User: The target is an archaeal NusB/RsmB/TIM44 domain-containing protein, or possibly one domain of it: MNDEDLVRILTNAGLAQFGDSLLNFAYSIALTETTGRPRGTKVQDKILADAAARAGLRKRLPRRVGRGDVANSLEALLGHVWLQKMITLEEIVSCLRLESPDHSKNFSILAEVALSKLRKQS

The starting minibinder is: DFEELVIALLASANSEAIRKFDSRLRRFLERIIEDIDEDSEEEVNRKFLRFLRRVFRTYRKAAREIDSQ

Where do they meet?

Expert: Mainly the binder's second and third helices cover a hydrophobic patch around target F18, F25, I29, W82 and L89, bordered by K85, E90 and the R37–K42 loop. All structures and binding effects here are computed, not measured. Swaps are always in the binder, and the residues they touch are the target's.

User: What does L29→M/F48→L/R60→Y do? L29 grazes target W82 and L83, F48 packs against F18 and W82, and R60 hydrogen-bonds to the G40 backbone.

Expert: The modelled interaction gets much weaker. M29 reaches W82, but L48 loses it, and Y60 rests on G40 without the hydrogen bond. No single swap can be blamed.

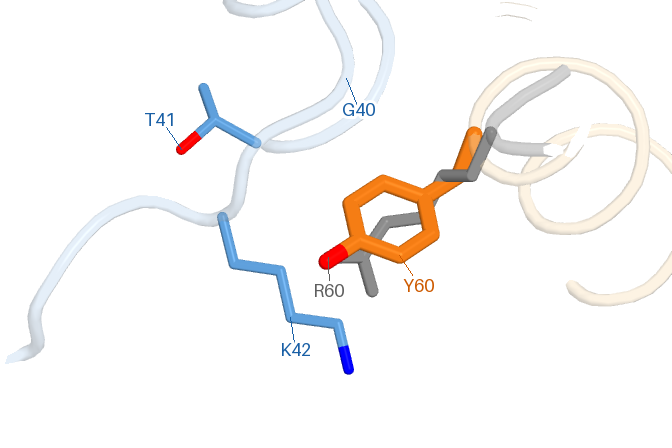
R60→Y beside target G40, T41 and K42, with the old side chain gray, the new one orange and the target blue. The close-ups each come from a single predicted structure, whose polar contacts are dashed; the discussion ignores those that don't recur across predictions.

User: Back on the starting design, what about I18→T/R26→S/L29→K? In helix 2, I18 touches target I29, L89, E90 and V93, and R26 bonds to the W82 and I87 backbones.

Expert: This variant weakens the modelled interaction. T18 loses I29 and V93, S26 makes no steady contact, and K29 only brushes L83. Reduced hydrophobic coverage may contribute.

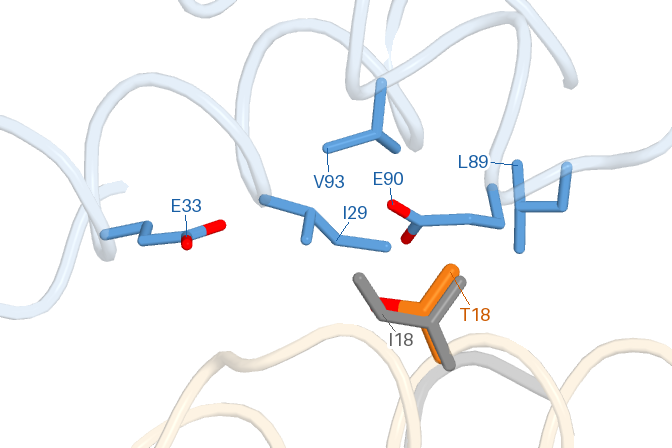
I18→T with target I29, L89, E90 and V93.

User: And F48→W alone, where helix 3 meets target F18 and W82?

Expert: Predicted binding is weaker. W48 keeps F18 but trades W82 for L83, so the larger ring probably fits this spot less well.

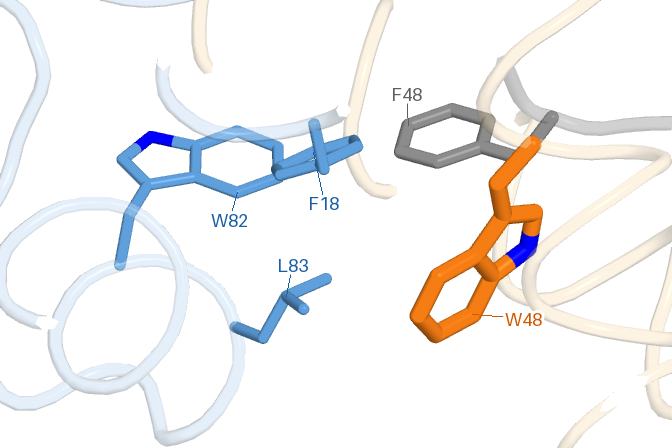
F48→W with target F18, W82 and L83.

User: N45, in helix 3, has no steady contact. What happens with N45→I?

Expert: The modelled interaction gets stronger, and this becomes the working design. I45 packs against target L83, and binder L52 picks up F25. A nonpolar side chain here likely extends the hydrophobic interface.

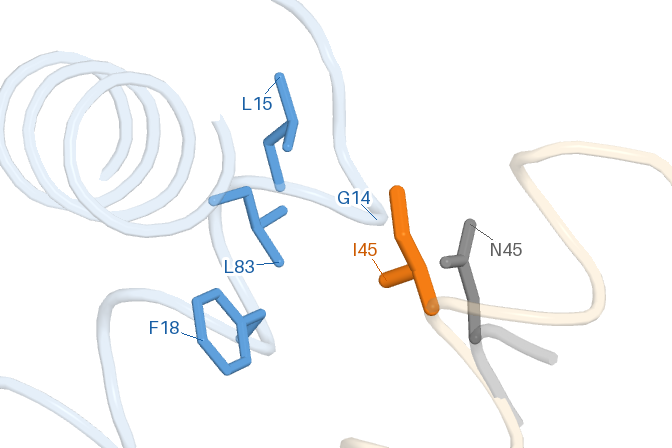
N45→I with target G14, L15, F18 and L83.

User: How about F56→Q? That helix 3 ring lies against target N24 and F25.

Expert: The modelled interaction becomes far weaker. Q56 still touches F25 and bonds to the S21 backbone, but several hydrophobic contacts elsewhere vanish. A polar amide apparently cannot replace aromatic packing here.

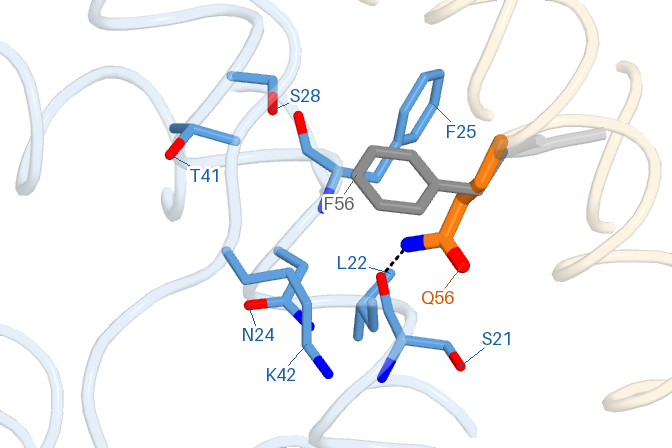
F56→Q with target S21, N24, F25 and K42.

User: What about R19→G/E30→D/L49→F? R19 and E30 form salt bridges with target E90 and K85, and L49 touches Q17.

Expert: The prediction is much weaker, and the binder's placement is too uncertain to read contacts. Glycine removes a charge and can destabilize helices, aspartate shortens reach, and phenylalanine adds bulk. Any could matter.

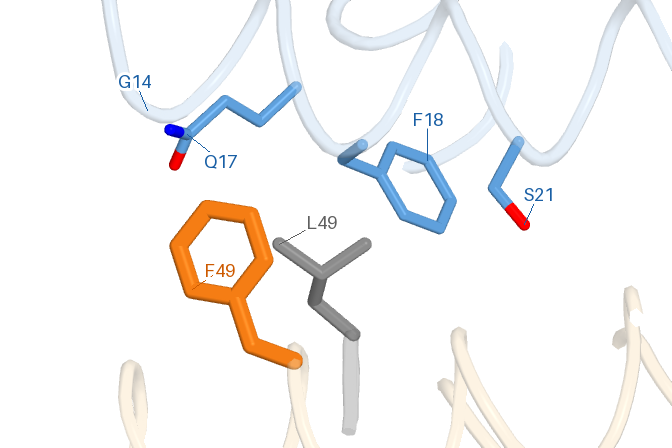
L49→F, laid onto the earlier design's pose, with target G14, Q17, F18 and S21.

User: And A13→R/L52→M? A13, in a loop, touches target E33, while L52, in helix 3, covers F18, S21 and F25.

Expert: Together they make the modelled interaction weaker. R13 adds T32, and M52 exchanges F25 for L22. These contacts don't clearly explain the decline.

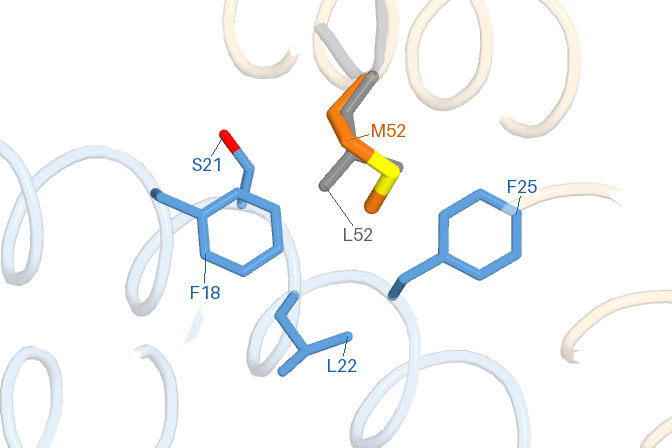
L52→M with target F18, S21, L22 and F25.

User: What of L29→Q/F48→L/L49→A? The old residues skim target W82 and L83, pack against F18 and W82, and touch Q17, respectively.

Expert: The modelled interaction strengthens, and all three join I45 in the working design. Q29 bonds to the L83 backbone, L48 keeps F18, and A49 touches Q17 and F18. The new bond or a closer helix fit may help. F48→L also appeared in a much weaker variant, so context matters.

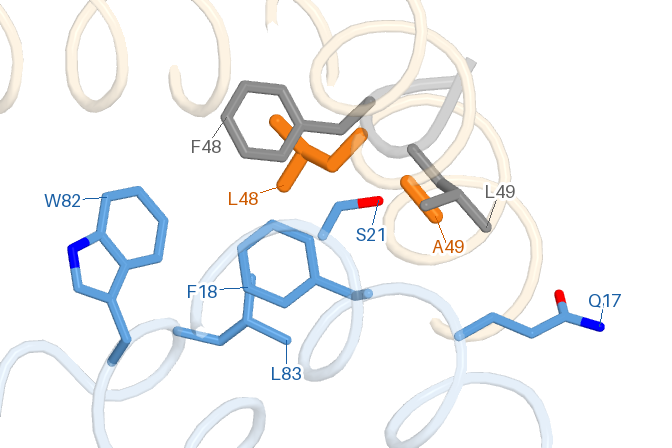
L49→A and F48→L with target Q17, F18, W82 and L83.

User: How does L9→I/L52→M fare? L9, in helix 1, touches target I29, and L52 now covers F18, S21, L22 and F25.

Expert: Predicted binding is about the same, so the working design stays. Both replacements keep those partners, as might be expected of similarly sized hydrophobic residues.

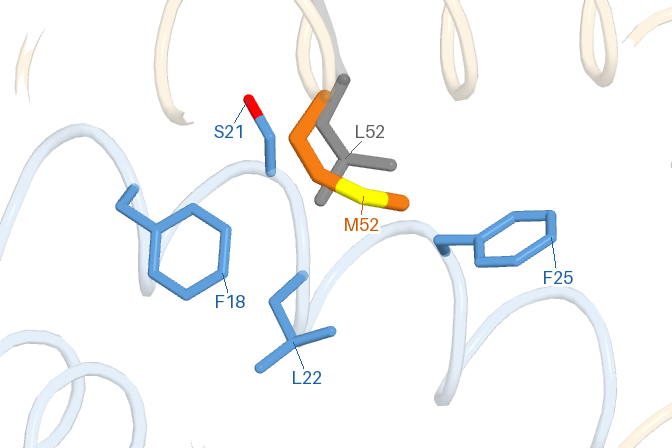
L52→M with target F18, S21, L22 and F25.

User: And L10→T/Y59→T/R60→W? L10 touches target P38. Y59 packs against F25, S28 and G40 and bonds to T32 and the R39 backbone, while R60 bonds to G40.

Expert: The modelled interaction weakens sharply. T10 keeps P38, but T59 has no steady partner. W60 takes over much of tyrosine's footprint, though not the T32 bond. Losing Y59 is a plausible but unisolated cause.

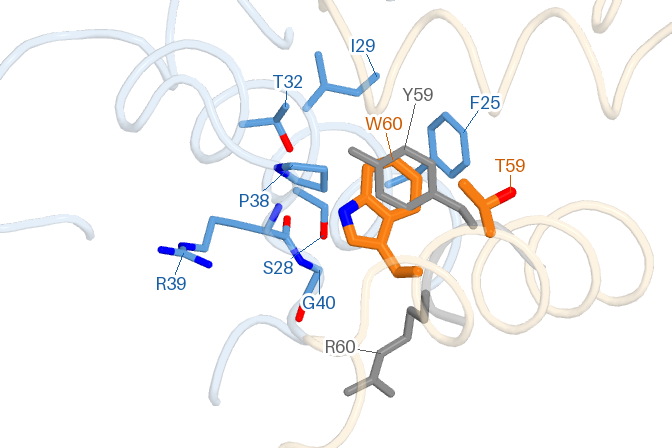
R60→W and Y59→T with target F25, S28, T32, R39 and G40.

User: What about F21→M/L48→M? F21, in helix 2, touches target F25 and L89, and L48 only F18.

Expert: The pair gives a stronger modelled interaction and enters the working design. M21 keeps both partners, and M48 spans F18, W82 and L83, while binder I45 loses L83. Flexible methionines may fit these surfaces better, though their effects can't be separated.

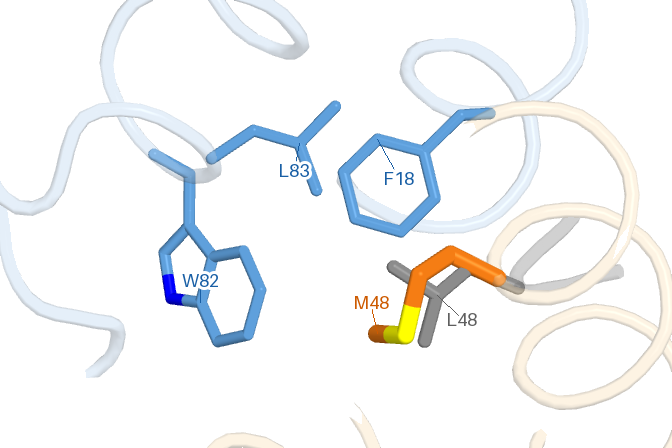
L48→M with target F18, W82 and L83.

User: And L52→D/F56→Q? L52 covers target F18, S21, L22 and F25, and F56 touches N24, F25 and K42.

Expert: Predicted binding is far weaker, with no reliable docking arrangement. F56→Q was already costly alone, and burying aspartate's charge against hydrophobic residues would probably add a penalty.

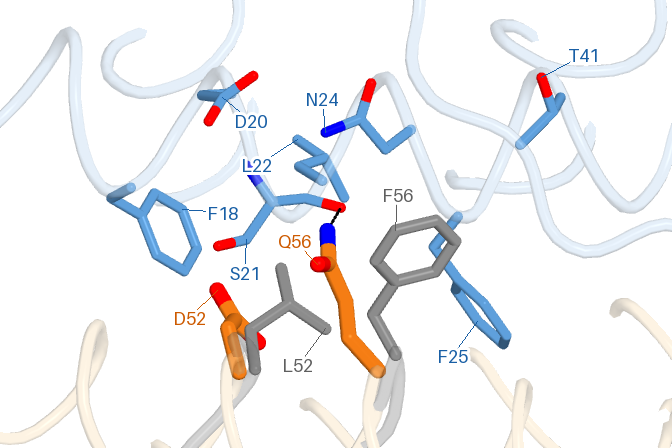
F56→Q and L52→D with target F18, S21, L22, N24 and F25.

User: What does S15→A/E34→A do? In helix 2, S15 hydrogen-bonds to target E90, and E34 has no steady partner.

Expert: The modelled interaction hardly changes, and neither swap is kept. A15 only grazes E90 and A34 stays out of contact, suggesting the serine's bond is dispensable.

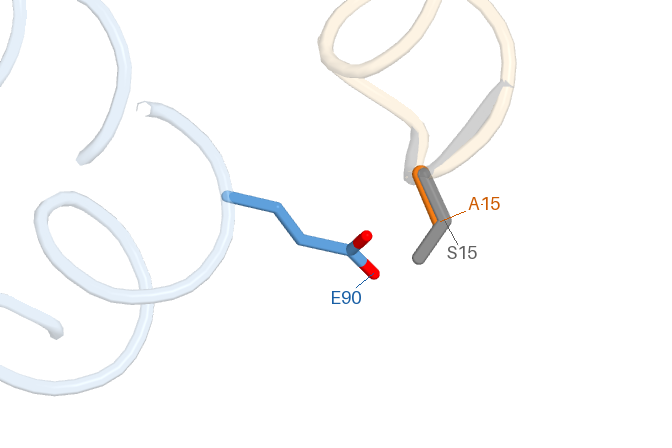
S15→A with target E90.

User: How about A13→R/R26→Q/R50→K? A13 touches target E33, R26 bonds to the W82 and I87 backbones, and R50 makes no steady contact.

Expert: Predicted strength holds about level, leaving the working design in place. R13 touches T32 and bonds to the G36 backbone, Q26 only packs against W82, and K50 stays clear. Either R26's bonds matter little or the new one compensates.

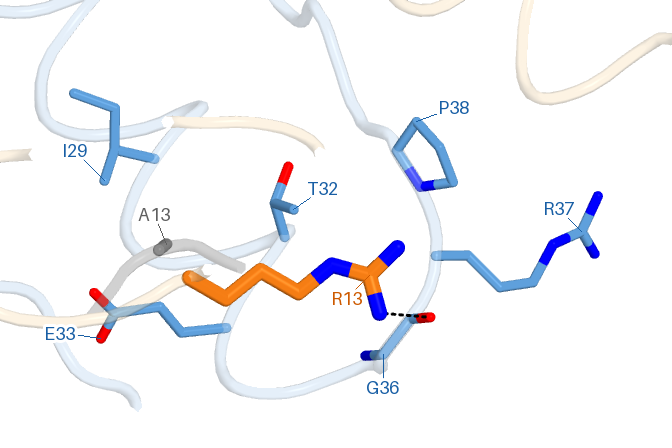
A13→R with target T32, E33 and G36.

User: And R26→V/Q29→M/F56→L? R26 and Q29 bond to the target backbone around W82, L83 and I87, and F56 touches N24, F25 and K42.

Expert: Here the modelled interaction gets much weaker. V26 and L56 have no steady contacts, and M29 touches F25 instead of bonding to L83. This fits a need for the ring at 56, though the lost bonds may also count.

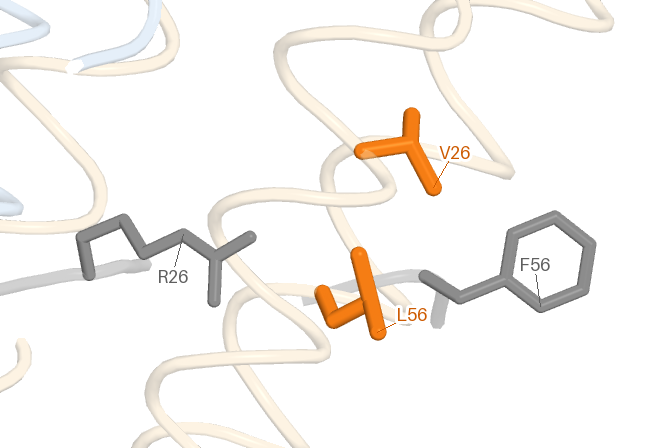
F56→L and R26→V, with the old binder laid onto the new pose and no target residue close enough to draw.

User: What about L52→M by itself, against target F18, S21, L22 and F25?

Expert: The modelled interaction is essentially unchanged, so leucine stays. M52 keeps all four partners, suggesting either side chain suits this spot. Binder E30 loses its salt bridge to K85 without evident cost.

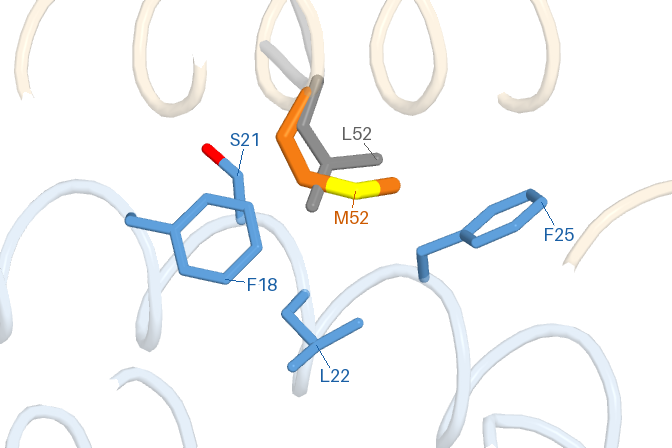
L52→M with target F18, S21, L22 and F25.

User: And L9→I/D22→Q? L9 touches target F25 and I29. D22, in helix 2, bonds to W82 and the L89 backbone.

Expert: The prediction stays about even, and the swaps are set aside. I9 loses F25, while Q22 keeps both hydrogen bonds. Bonding ability probably matters more than charge at 22.

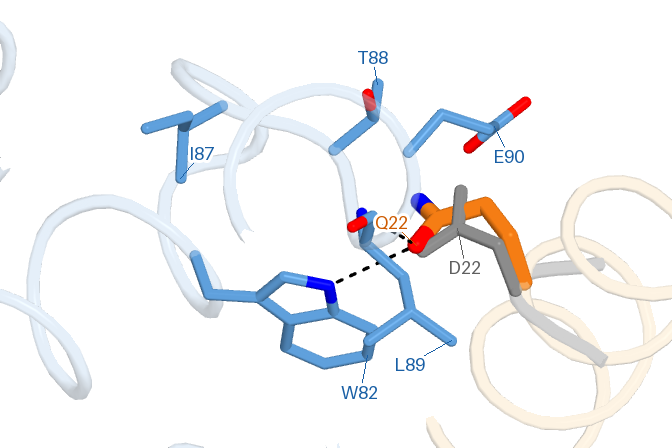
D22→Q with target W82, T88 and L89.

User: Which design is best overall?

Expert: The one carrying F21→M/L29→Q/N45→I/F48→M/L49→A has a confidently predicted interface and a much stronger modelled interaction than the start.

Its sequence is: DFEELVIALLASANSEAIRKMDSRLRRFQERIIEDIDEDSEEEVIRKMARFLRRVFRTYRKAAREIDSQ

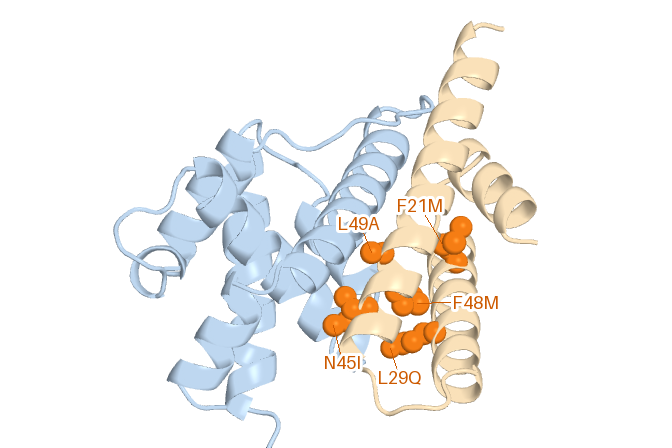
The final complex, with the target pale blue, the binder pale orange and side chains that differ from the start as orange spheres.

User: So what does this target want from a binder?

Expert: The predictions favor hydrophobic coverage of target F18, F25, W82 and L83. On the binder, single swaps support isoleucine at 45, phenylalanine at 56, and leucine or methionine at 52. Combined swaps point, less certainly, to methionine at 21 and 48, alanine at 49, isoleucine at 18, and tyrosine at 59 to pack and bond beside the target's loop.

At the rim, the predictions favor hydrogen-bonding side chains: aspartate or glutamine at binder 22, and probably glutamine at 29. Positions 15, 34 and 50 look tolerant. They disfavor tryptophan at 48 and glutamine at 56 and, from combined swaps only, leucine at 56, aspartate at 52 and short side chains at 26 or 59.